User: The target is a glutaredoxin from Alphaproteobacteria: MEIDIYTSPLCGFCTIAKNLLIKKGVDFNEFDVLKDPSLKPIMVERANGAKTVPQIFINEQHIGGWEQLFGLDQIGKLDEILIKK

The starting design is a 93-residue minibinder: GKNSKKSSKKFQIVLSQMDKMIPSIIRIVDKYLGGSSGSLSLEERIEKVMKMAEKTIDLLLDDYNKKDEDEKVDKDDLKDEVKDIIKEKLKNQ

How does it sit?

Advisor: Its second and third helices lie against a helical face of the target. From helix 2, M21 touches the target's G12, F13 and I16, S24 and R27 make polar contacts with E67, and Y32 rests on G71 and I75. From helix 3, M52 meets F70 and Q74, L59 nestles among I16, N19, L20, K23 and F70, and D62 pairs with K23.

All structures and binding effects here are predictions, not experimental findings. Each variant is compared with the baseline, the best design so far.

User: L60I with D63Y: good idea or bad idea for binding?

Advisor: Bad idea; predicted binding drops. I60 touches the target's I16 just as leucine does. Y63 leans on T15, which aspartate only grazes, but binder T56 loses I16. With two swaps, neither can take the blame alone.

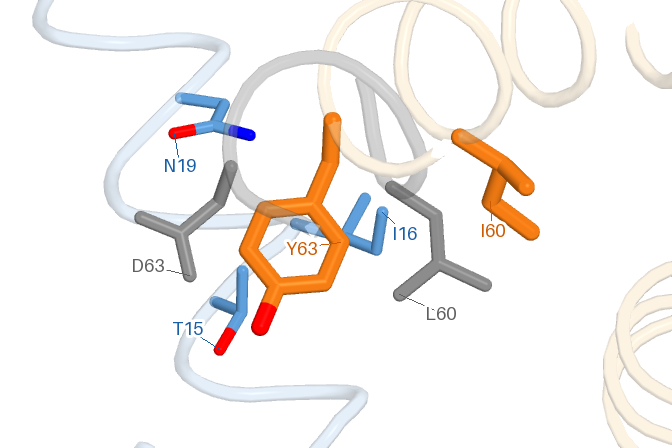
L60I and D63Y beside target T15, I16 and N19, with old side chains gray, new ones orange and target residues blue. In every panel, a dashed line is a polar contact in that particular model; some don't hold up in repeat predictions, and the text doesn't count them.

User: How does I28V compare with the baseline in affinity?

Advisor: It is predicted to outperform it and becomes the new baseline. In helix 2, isoleucine touches the target's W66 and E67, while valine keeps only E67. Binder K55 gains a hydrogen bond to Q74, so the smaller side chain may let the helices settle differently.

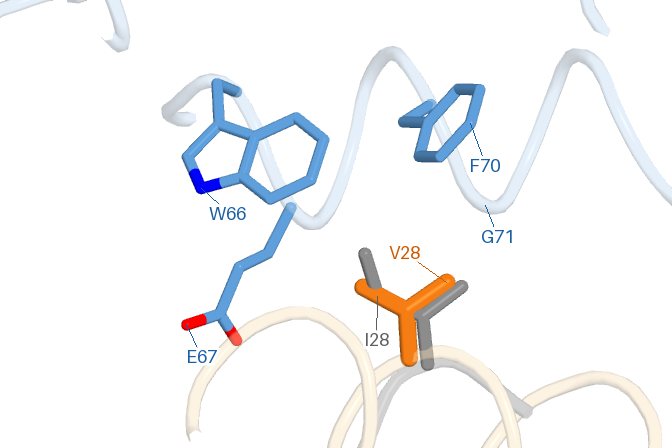
I28V with target W66, E67, F70 and G71.

User: Choose one label for L33I with L59F: beneficial, detrimental, or neutral.

Advisor: Detrimental, as modelled. Position 33 touches the target's Q74 either way. F59 keeps leucine's contacts and adds F70, and binder Q17 bonds to the G12 backbone, but K55 loses its bond to Q74. The added contacts bring no net benefit, and the swaps' effects cannot be separated.

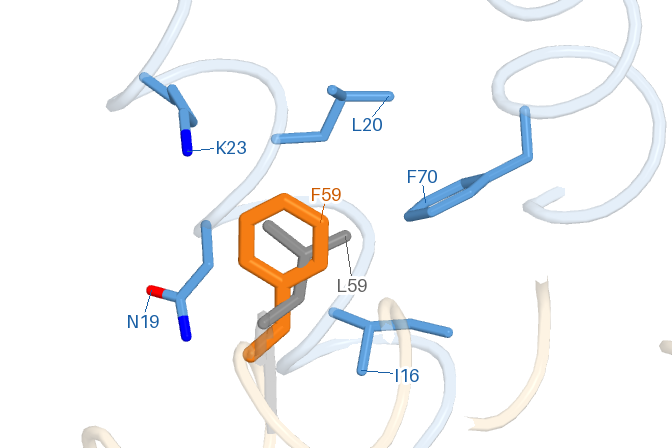
L59F with target I16, N19, L20, K23 and F70.

User: Evaluate S24D: better binder, worse binder, or equivalent?

Advisor: A worse binder, by prediction. Serine donates a hydrogen bond to the target's E67. Aspartate still touches F13 and W66, but replaces that bond with a negative charge beside E67, so repulsion is the likely cause.

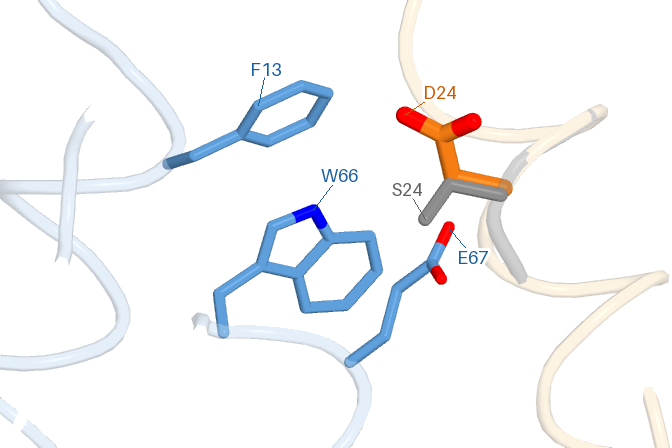
S24D with target F13, W66 and E67.

User: What's the binding outcome of D63T?

Advisor: A predicted improvement, which is carried forward. Aspartate in this helix 3 position only brushes the target's T15 and N19, whereas threonine packs against T15 and hydrogen-bonds to N19. Its methyl and hydroxyl seem to suit this partly polar spot. Binder V28 also gains F70 and L59 gains W66, while S24 and I25 lose W66.

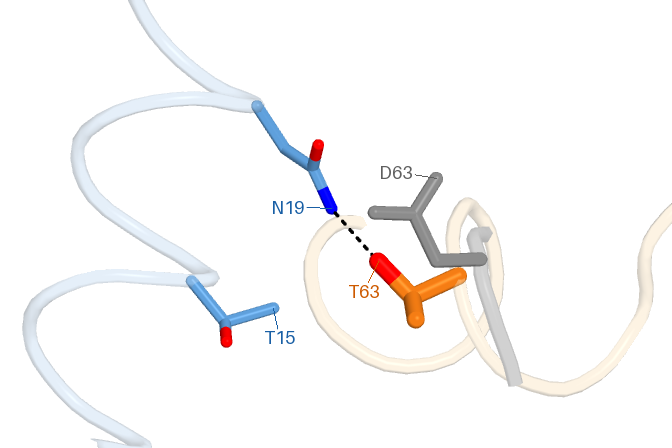
D63T with target T15 and N19.

User: Is L33Q with T63A a good idea or a bad one?

Advisor: A bad one; computed affinity falls. Position 33 is marginal to the interface with either residue. Alanine gives up threonine's packing on the target's T15 and its bond to N19. That is the plausible cause, though L33Q may contribute.

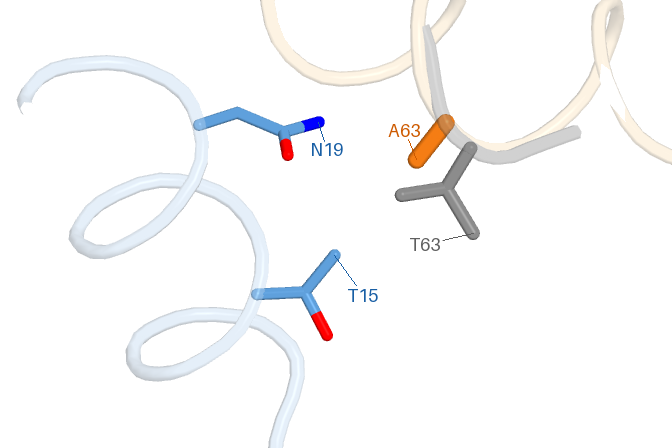
T63A with target T15 and N19.

User: How does Y32D measure up against the baseline?

Advisor: It falls far short in predicted affinity. The tyrosine ring covers the target's G71 and I75, while aspartate makes no lasting contact. Binder V28 and K55 also lose F70. Glycine's lack of a side chain leaves room for a broad ring, which a short, charged group probably cannot replace.

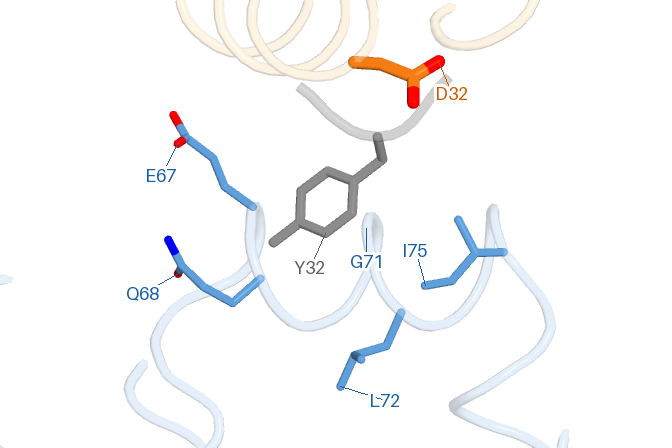
Y32D with target E67, Q68, G71, L72 and I75.

User: Is L59D beneficial, detrimental, or neutral?

Advisor: Detrimental in the prediction. Leucine sits among the target's I16, N19, L20, K23 and W66, with a backbone hydrogen bond to N19. Aspartate loses that bond and merely skims T15, I16 and N19. This largely hydrophobic site presumably suits a carboxylate poorly, even with K23 nearby.

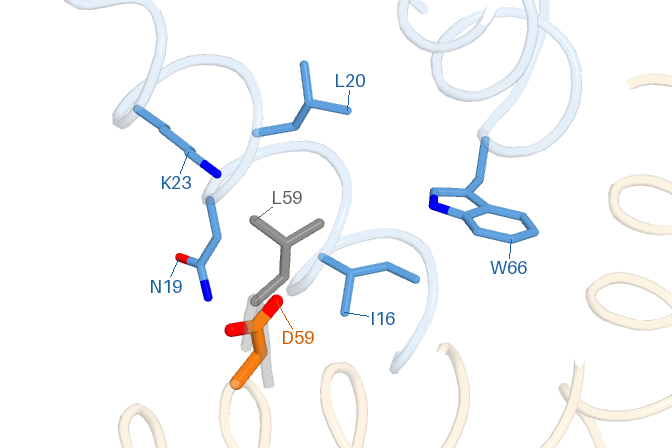
L59D with target I16, N19, L20, K23 and W66.

User: Does V28I with K55T give a better, worse, or equivalent binder?

Advisor: A far worse one, as computed. I28 trades the target's F70 for W66. At 55 in helix 3, lysine lies against F70 and bonds to Q74, while threonine holds neither. Both positions thus leave F70, which may explain the size of the drop.

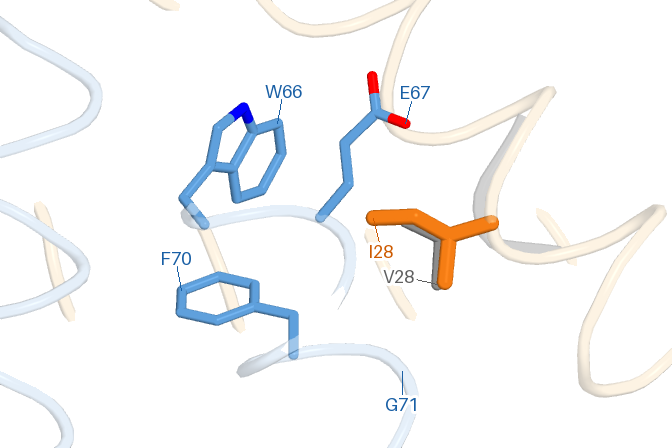
V28I with target W66, E67, F70 and G71.

User: What does T63M do to binding?

Advisor: A large reduction is predicted. Methionine still touches the target's T15 but loses the bond to N19. Binder V28 also leaves F70 and L59 leaves W66, undoing gains that accompany threonine. Contact with T15 alone seems insufficient.

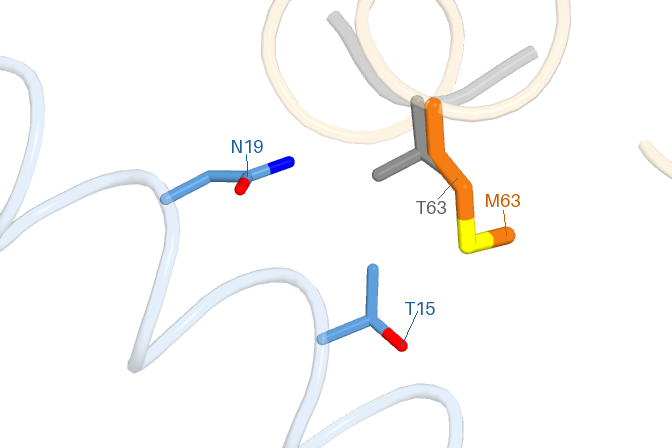
T63M with target T15 and N19.

User: L59F with T63F: good idea or bad idea?

Advisor: Bad idea; predicted binding drops sharply. In the baseline, L59 and T63 grip the target around I16 and N19. With both replaced, no reliable placement emerges, so there are no new contacts to interpret. Two rings a helical turn apart may be too bulky, but that is a guess.

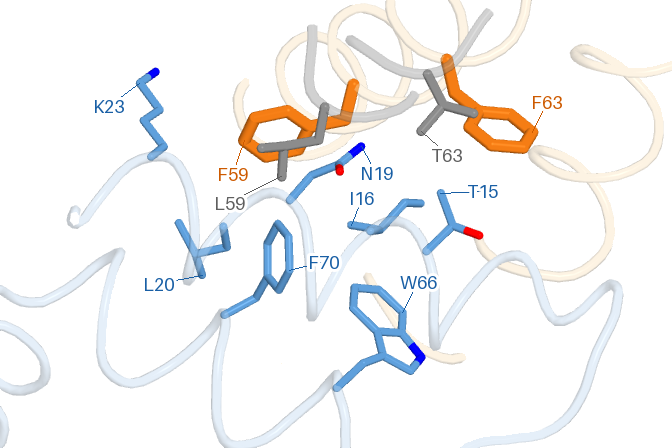
L59F and T63F with target T15, I16, N19, L20, K23, W66 and F70.

User: How does K55Y compare with the baseline?

Advisor: It is predicted to fall short. Tyrosine keeps the target's F70 and hydrogen-bonds to D73 instead of Q74. Binder V28 shifts from F70 to W66, and L59 loses W66, suggesting that the ring disturbs its neighbours' packing.

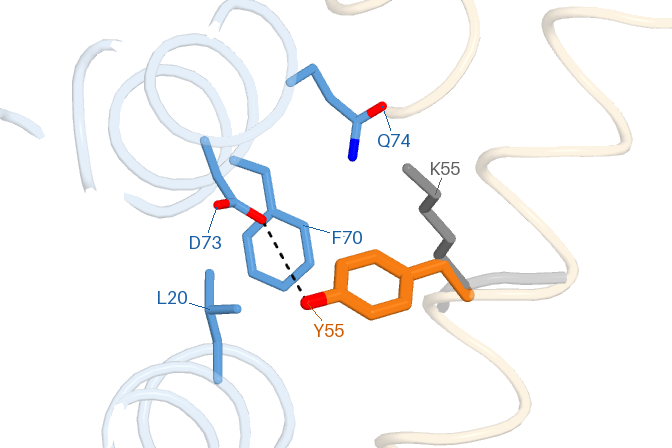
K55Y with target L20, F70, D73 and Q74.

User: Which label fits M52L with K55I: beneficial, detrimental, or neutral?

Advisor: Beneficial, as modelled, and both swaps join the baseline. L52 keeps methionine's contacts with the target's F70 and Q74. I55 stays on F70 without lysine's bond to Q74, so that bond is dispensable here. Branched hydrophobic side chains may fit the ring better, but neither swap can be credited alone.

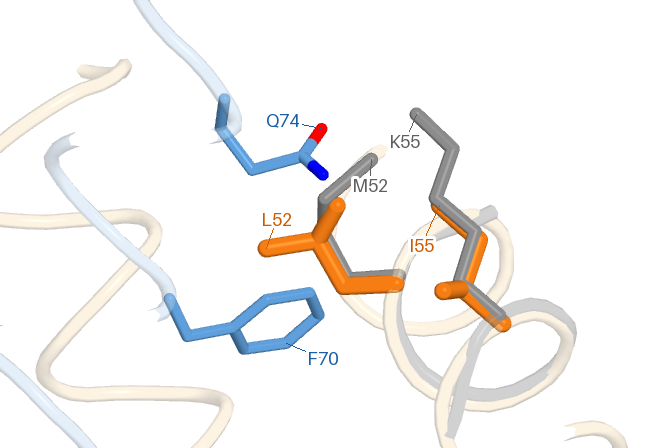
M52L and K55I with target F70 and Q74.

User: Evaluate V49T with D62E: better, worse, or equivalent?

Advisor: About equivalent in predicted binding, so the baseline stays. Position 49 has no regular contact with the target either way. E62 loses the salt bridge to K23 and only brushes N19, which suggests that the bridge contributes little.

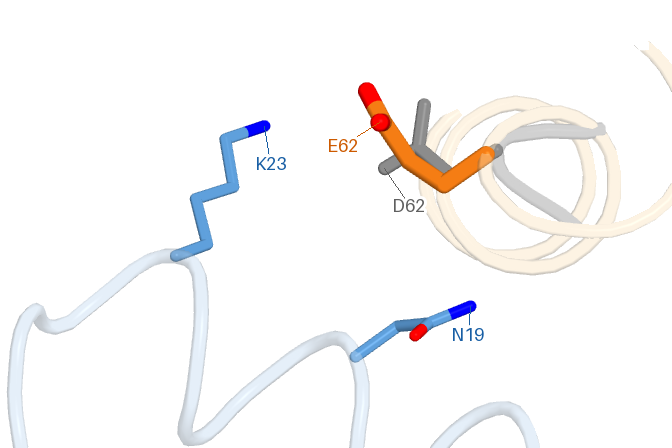
D62E with target N19 and K23.

User: What's the binding outcome of T56M?

Advisor: A large predicted reduction. Threonine in helix 3 lightly touches the target's I16, W66 and F70, and methionine presses against all three. However, binder V28, L52 and I55 all lose F70, although L59 gains it. The longer side chain appears to crowd out its neighbours.

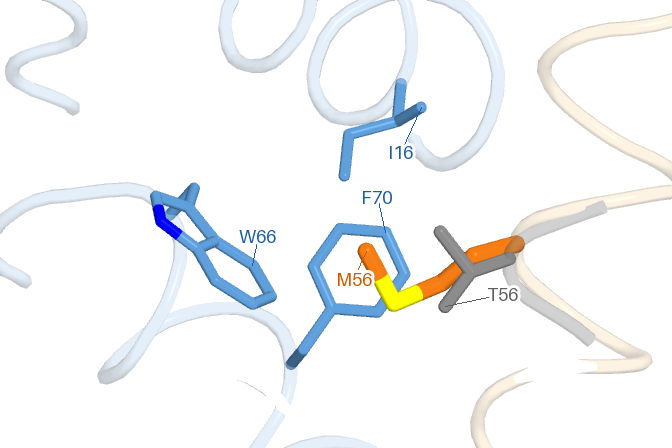
T56M with target I16, W66 and F70.

User: Is I55E a good idea or a bad one for binding?

Advisor: A bad one; expected affinity declines. Glutamate hydrogen-bonds to the target's Q74 but gives up isoleucine's packing on F70. Binder V28 loses F70 too, and L59 moves from W66 to F70. The polar bond apparently cannot repay the lost hydrophobic fit.

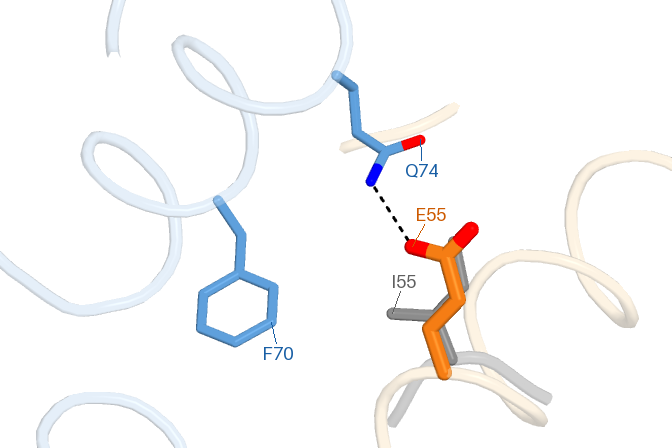
I55E with target F70 and Q74.

User: Which design comes out best overall?

Advisor: The one carrying I28V, M52L, K55I and D63T: GKNSKKSSKKFQIVLSQMDKMIPSIIRVVDKYLGGSSGSLSLEERIEKVMKLAEITIDLLLDTYNKKDEDEKVDKDDLKDEVKDIIKEKLKNQ

It is predicted to bind far better than the starting design, and its interface is modelled with confidence.

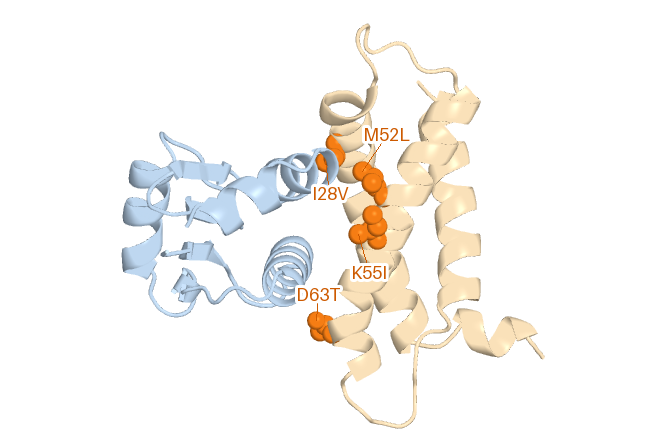
The final complex, with the target pale blue, the binder pale orange and side chains that differ from the start as orange spheres.

User: What does this target want from a binder?

Advisor: The predictions favor a fitted hydrophobic centre with a few polar partners. Binder V28, L52 and I55 gather around the target's F70, leucine at 59 fills the site by I16, L20 and W66, and the Y32 ring covers G71 and I75. M21 and L60 also touch I16, though their individual value is not established.

Among polar contacts, the predictions favor serine at 24, bonded to the target's E67, and threonine at 63, which both packs on T15 and bonds to N19. R27 pairs with E67 but is never varied, while the salt bridge from D62 looks optional.

They disfavor negative charge at binder positions 24, 32, 55 and 59. They also disfavor extra bulk, such as methionine at 56 or 63, tyrosine at 55, and isoleucine in place of valine at 28. A new contact seems a poor bargain when it displaces the packing around F70.